# Substitutions in a minibinder against a Bacteroidota four-helix bundle protein

The target was a four-helix bundle protein from Bacteroidota, possibly a single domain of it, and the starting design was a 79-residue minibinder.

Target: MAYQNFTDLDVYKECRQFRMAISLLVKARFPPDEKFRLADQILRSSRSITANIAEGHGRYYYKENIRFCRISRASLFETLEHLITAFDEKYISDEQLVDYKAKVDLCGRLLNGYINFLKKQQKPREEDG

Starting design: METLEDKLDLDNPEDEFFLMLYMLYKYSQKKKGIEGKPTKEDLIEFAEKYPALFGDYIEEFKKNPEEISKLLDEFLEKL

Computed backbone of the complex, before any changes:
Amino acid sequence: MAYQNFTDLDVYKECRQFRMAISLLVKARFPPDEKFRLADQILRSSRSITANIAEGHGRYYYKENIRFCRISRASLFETLEHLITAFDEKYISDEQLVDYKAKVDLCGRLLNGYINFLKKQQKPREEDG
Amino acid sequence: METLEDKLDLDNPEDEFFLMLYMLYKYSQKKKGIEGKPTKEDLIEFAEKYPALFGDYIEEFKKNPEEISKLLDEFLEKL
Repeated sequence: MAYQNFTDLDVYKECRQFRMAISLLVKARFPPDEKFRLADQILRSSRSITANIAEGHGRYYYKENIRFCRISRASLFETLEHLITAFDEKYISDEQLVDYKAKVDLCGRLLNGYINFLKKQQKPREEDG
Repeated sequence: METLEDKLDLDNPEDEFFLMLYMLYKYSQKKKGIEGKPTKEDLIEFAEKYPALFGDYIEEFKKNPEEISKLLDEFLEKL
């Protein structure tokens, strides 16, 4: 397909699944007094992952798309830090932390691969005609 | 404006890992209101605190402490 919506990107699909898994984890495991604290923080950071992929995809220039994908990856790591905080607070188990880390790793690999693909697309302009 | 990520090779697994470790450390310190450039010891100590996440890398560090220490120094010079 010569044209793709951002929702067709493998990186977007996987990060969306991760975002949804975070929402379920928060609902299942975070105590109510975290609603406007850690829960708010992790929901916002996880939602930023997919939002920045979508924002970058809408940009005309590959360099701008790459910049948003790097912001998305930073949000992915921020979300992992919030998971570490949840682990420190005993809201999630060792097994849950390891399981969600594996999800972060998969999203990270897809983001890195997508960034590398975009870097190849911004090479010399002779085909922009 | 050059960013840390502009200086990194994302196909290099050491760069990818150190970026993750650095970003986790930075967010952890930001929550505490602490700013500043981490030392090599700061990053190693942080990684050792979470063996469930970093155990394979900590084991590699134990096997090759001088090599891993050199790689960390090279990464930190890019900051």

All structures and effects on binding were computed from modelled interfaces, not measured.

The binder's second helix lay along the target's helices, with Leu19, Met20, Met23, Leu24 and Tyr27 covering a patch around target Phe77, and Lys31 reaching target Glu81, His82 and Thr85. On one side, binder Glu5 and Asp6 formed salt bridges with target Arg70. On the other, binder Tyr50 and Leu53 rested on target Ile84. Each trial was made on, and compared with, the best design so far, called the parent.

Trial 1. L24R replaced a helix 2 leucine that packed against target Leu80, Glu81 and Ile84. The predicted effect was strongly negative, and the variant could not be placed reliably. Burying a long, charged side chain against a largely nonpolar patch was probably too costly.

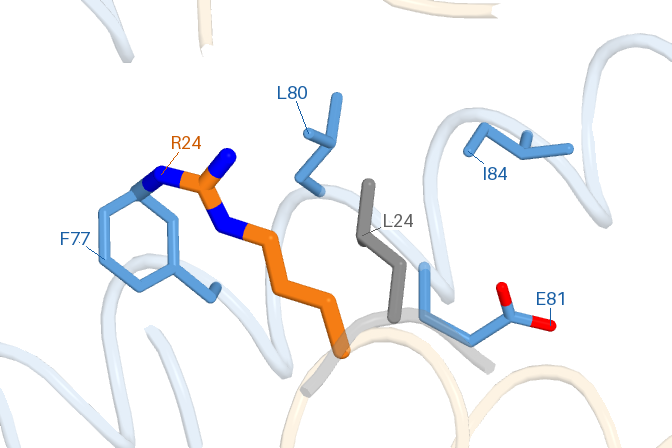
L24R near target Leu80, Glu81 and Ile84, with the old side chain gray, the new one orange and target residues blue. In every panel, a dashed line is a polar contact in that particular model; a bond that most other predictions lack is treated as absent in the text.

Trial 2. K31F changed a helix 2 lysine that lay against target Glu81 and hydrogen-bonded to His82 and Thr85. This was computed to be unfavorable, leaving the binding mode uncertain. Phenylalanine can neither donate those bonds nor complement the nearby acid, which may explain the result.

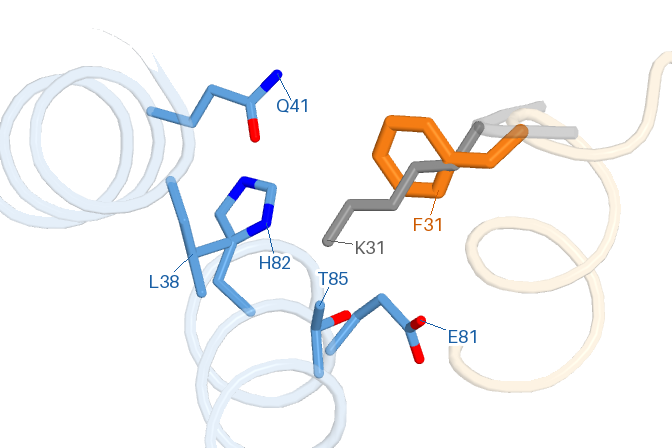
K31F beside target Glu81, His82 and Thr85.

Trial 3. L10Q altered a loop leucine that rested on target Ile115. It was predicted to boost binding and became part of the parent. The glutamine made no lasting contact, but its neighbors shifted: binder Glu5 and Leu8 gained contacts with target Arg73, and binder Asp6 paired with target Lys119. Meanwhile, binder Glu5, Asp11 and Glu16 lost bonds to target Arg70, Asn116 and Asn112, respectively. The benefit may have come indirectly, through a resettled loop.

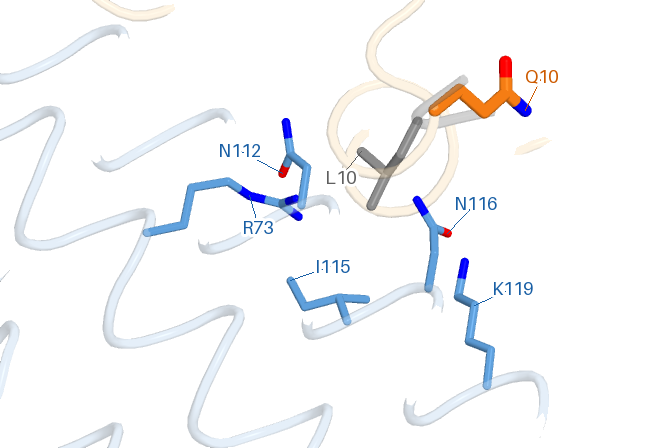
L10Q with target Arg73, Asn112, Ile115, Asn116 and Lys119.

Trial 4. Y50F removed the hydroxyl from a loop tyrosine that packed on target Ile84, Phe87 and Asp88 and hydrogen-bonded to that aspartate. The change was computed to be highly unfavorable, and no dependable pose emerged. Since the ring remained, the hydroxyl's bond was probably important.

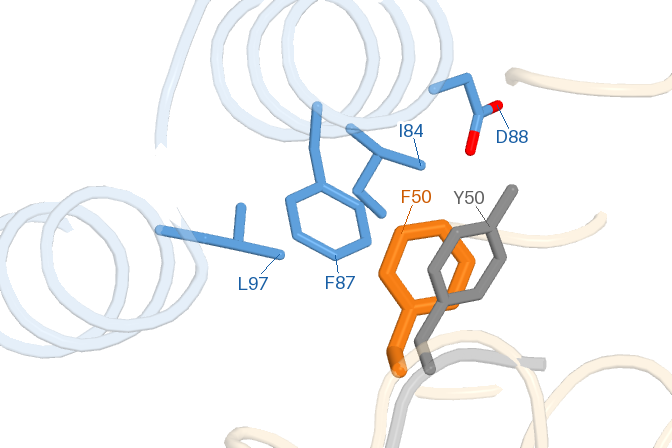
Y50F laid onto the parent's pose, near target Ile84, Phe87 and Asp88.

Trial 5. E16F replaced a helix 2 glutamate that had no consistent target contact in this parent. It was predicted to diminish binding sharply, and the binder's position became uncertain. The contacts offered no explanation.

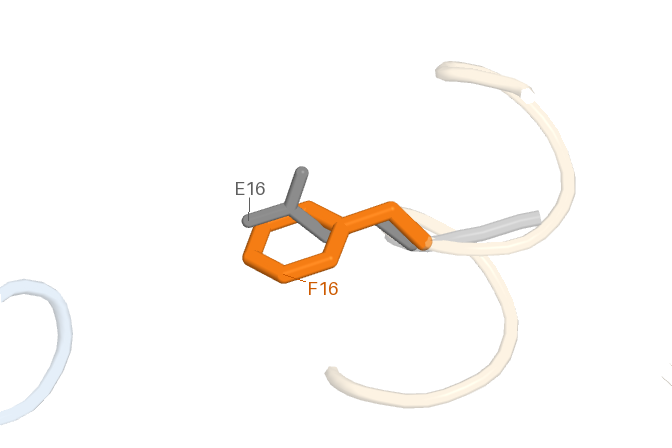
E16F laid onto the parent's pose, with no target residue close enough to draw.

Trial 6. L8M changed a helix 1 leucine that touched target Arg73 and Phe77 and bonded through its backbone to Asn112. The predicted effect was negative. Methionine kept those contacts and added a backbone bond to target Arg73. However, binder Glu5 switched its salt bridge from target Arg73 to Arg70, and binder Tyr27 and Lys31 each lost a hydrogen bond, suggesting a less favorable seating.

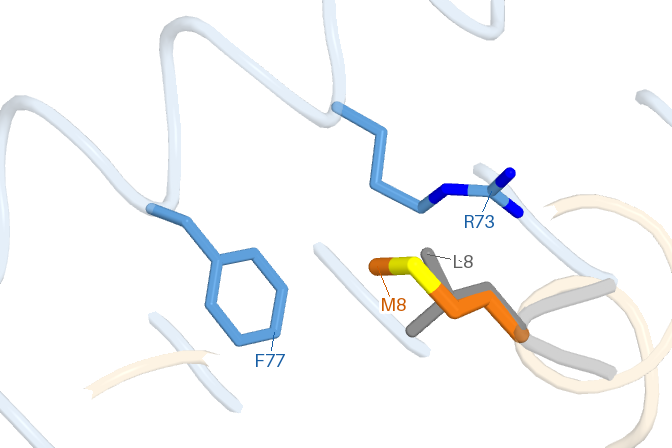
L8M against target Arg73 and Phe77.

Trial 7. M20W enlarged a helix 2 methionine that sat on target Phe77 and Lys101. The substitution was computed to be unfavorable. Tryptophan kept both contacts and also reached target Leu80 and Val104, but its rigid ring may have fitted less comfortably than the flexible methionine.

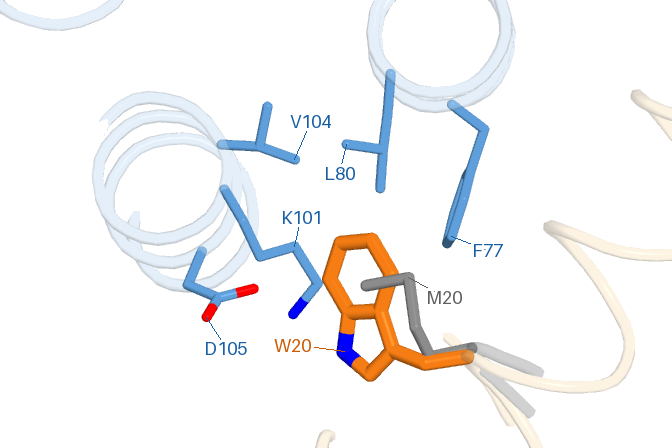
M20W among target Phe77, Leu80, Lys101 and Val104.

Trial 8. L19F replaced a helix 2 leucine that by then had no persistent contact with the target. The predicted effect was positive, and the substitution was carried forward. Phenylalanine packed on target Arg73 and Phe77, and binder Glu16 regained its bond to target Asn112, although binder Glu5, Asp6 and Leu8 each lost a contact. The larger ring probably filled a gap, with an aromatic neighbor and an arginine both making good packing partners.

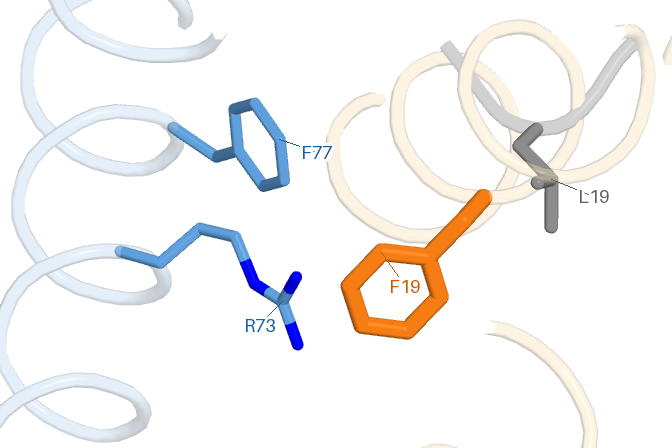
L19F beside target Arg73 and Phe77.

Trial 9. L24V shortened the leucine lying on target Leu80, Glu81 and Ile84. This was predicted to boost binding, so the parent now carried L10Q/L19F/L24V. Valine kept the first two contacts and gave up the third, while binder Asp9 and Glu16 gained packing on target Lys119 and Asn112, respectively. Together with L24R, this suggested that a compact, nonpolar side chain let the helix settle best.

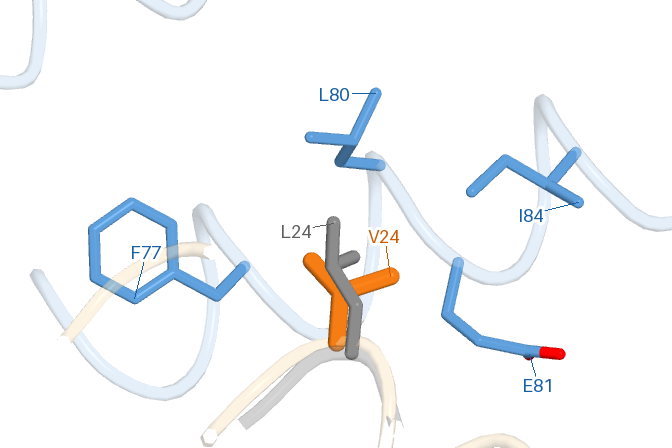
L24V near target Leu80, Glu81 and Ile84.

Trial 10. Q10L restored the original leucine in place of a glutamine that only grazed target Asn116. Predicted binding was essentially unchanged, and the parent kept glutamine. Leucine brushed target Arg73 and Asn112, while binder Asp9 lost its salt bridges to target Arg70 and Arg73 and its packing on Ile115. Glutamine's earlier advantage apparently depended on the surrounding sequence.

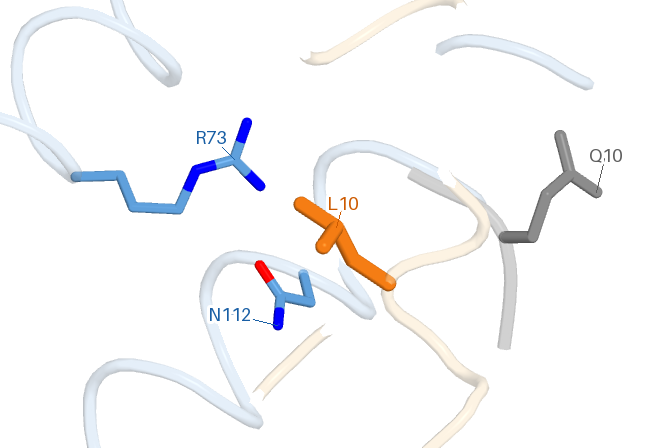
Q10L near target Arg73 and Asn112, with the parent laid onto the new pose.

Trial 11. A52P changed a helix 4 alanine in slight contact with target Val98. The computed effect was neutral, and alanine stayed. Proline only skimmed target Asp94 and Val98, so this peripheral position probably contributed little either way.

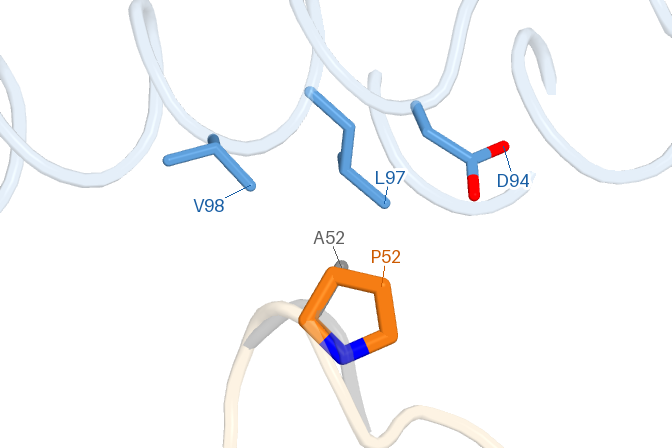
A52P near target Asp94, Leu97 and Val98.

Trial 12. E16F was tried again, now that the glutamate both packed against and hydrogen-bonded to target Asn112. The predicted effect was negative. Phenylalanine lay on target Phe77, Asp105 and Gly108 instead, and the binder's acidic N-terminal region gained salt bridges. Losing the asparagine bond may have mattered, but could not explain trial 5, whose parent lacked it.

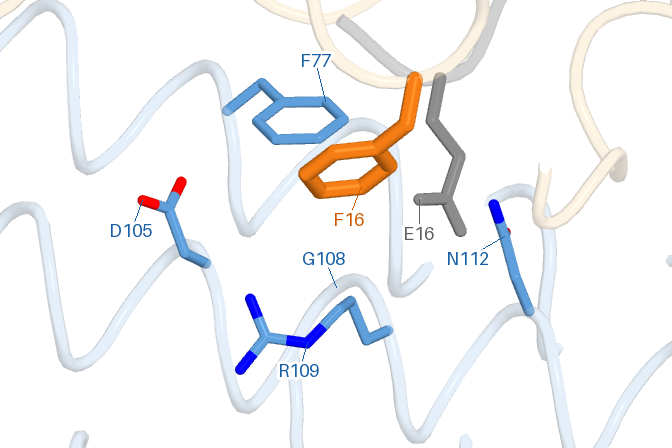
E16F with target Phe77, Asp105, Gly108 and Asn112.

Trial 13. Y27R replaced a helix 2 tyrosine that packed on target Phe77, Glu78 and Glu81 and hydrogen-bonded to the backbone of Ala74. It was computed to be very unfavorable. Arginine formed a salt bridge with target Glu78 but lost the Phe77 and Ala74 contacts, and binder Met23 also left target Ala74. An exposed charge pair seemed a poor trade for a ring anchored by its hydroxyl.

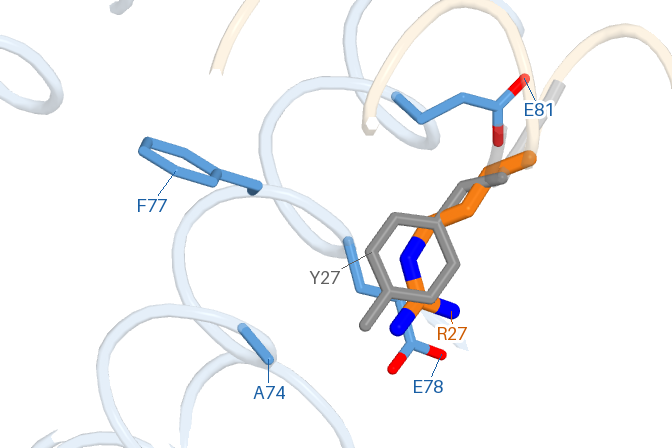
Y27R among target Ala74, Phe77, Glu78 and Glu81.

Trial 14. M20S shrank the methionine, which in this parent contacted target Phe77, Leu80 and Lys101. The change was predicted to diminish binding greatly. Serine scarcely reached those residues, and binder Glu16 and Met23 lost their hold on target Asn112 and Ala74, respectively. With tryptophan also disfavored, this site appeared to need a medium-sized hydrophobic side chain.

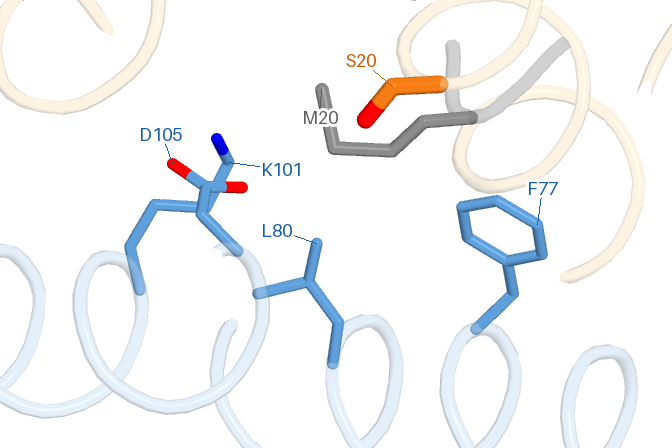
M20S near target Phe77, Leu80 and Lys101.

Trial 15. Y50R exchanged the tyrosine that rested on target Ile84 and Phe87 and bonded to Asp88. The predicted effect was negative. Arginine made only glancing contact with target Ile84 and, despite its charge, formed no salt bridge with Asp88. Taken with Y50F, this suggested that the site needed ring and hydroxyl together.

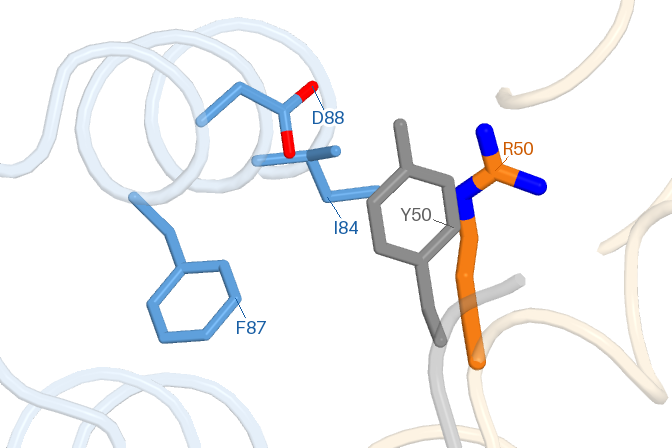
Y50R beside target Ile84, Phe87 and Asp88.

Trial 16. L53F enlarged a helix 4 leucine nestled against target Ile84, Leu97 and Lys101. This was computed to be unfavorable. Phenylalanine added target Leu80 to those contacts, but binder Asp9 and Glu16 lost packing across the interface. The extra bulk may have tilted the binder.

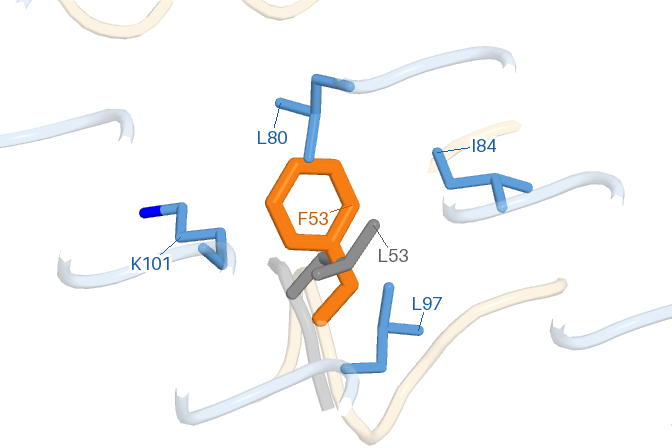
L53F among target Leu80, Ile84, Leu97 and Lys101.

Trial 17. E5L replaced a helix 1 glutamate that lay along target Arg70 and formed a salt bridge with Arg73. It was predicted to diminish binding. Leucine kept the packing but lost the salt bridge, and binder Asp9 slipped off target Ile115. This basic patch probably preferred an acidic partner.

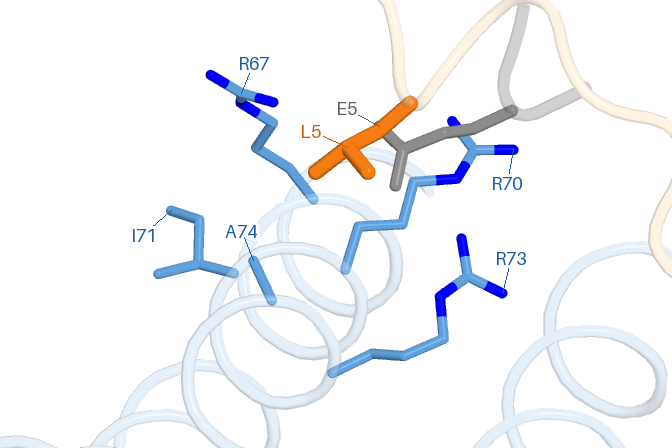
E5L beside target Arg70 and Arg73.

Trial 18. F46E changed a helix 3 phenylalanine that made only marginal contact with target Ile84. The predicted effect was severely negative, with no trustworthy pose. So slight a contact could not explain this, but the ring may have supported the binder's own core, where a charge would be disruptive.

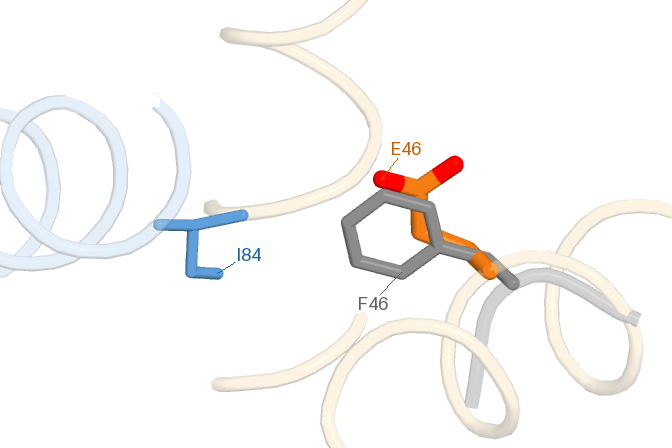
F46E laid onto the parent's pose, near target Ile84.

The best design overall was the parent from trial 9, carrying L10Q/L19F/L24V. It was predicted to bind far better than the starting design, with a confidently modelled interface.

Final design: METLEDKLDQDNPEDEFFFMLYMVYKYSQKKKGIEGKPTKEDLIEFAEKYPALFGDYIEEFKKNPEEISKLLDEFLEKL

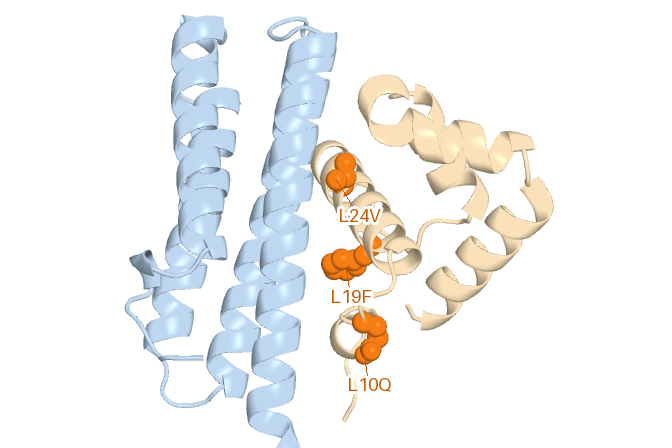
The final complex, with the target pale blue, the binder pale orange and the side chains that differ from the start as orange spheres.

The predictions favored a closely fitted hydrophobic center over target Phe77, Leu80 and Ile84, with binder Phe19, Met20, Val24 and Leu53 supplying an aromatic ring, a flexible chain, a compact branch and a medium aliphatic side chain. They also favored binder Tyr27 and Tyr50, each combining ring packing with a hydrogen bond, to the target's Ala74 backbone and Asp88, respectively. At the edges, they preferred binder Lys31 near target Glu81, His82 and Thr85, binder Glu16 near target Asn112, and binder Glu5 facing target Arg70 and Arg73. Binder Asp6 and Asp9 also met that basic patch, but were never substituted.

The predictions disfavored arginine at binder positions 24, 27 and 50, extra bulk at 20 and 53, serine at 20, methionine at 8, nonpolar replacements at 5, 16, 31 and 50, and an acid at 46. Filling a gap was predicted to help, whereas enlarging a side chain that already packed well was not, even when it touched more of the target.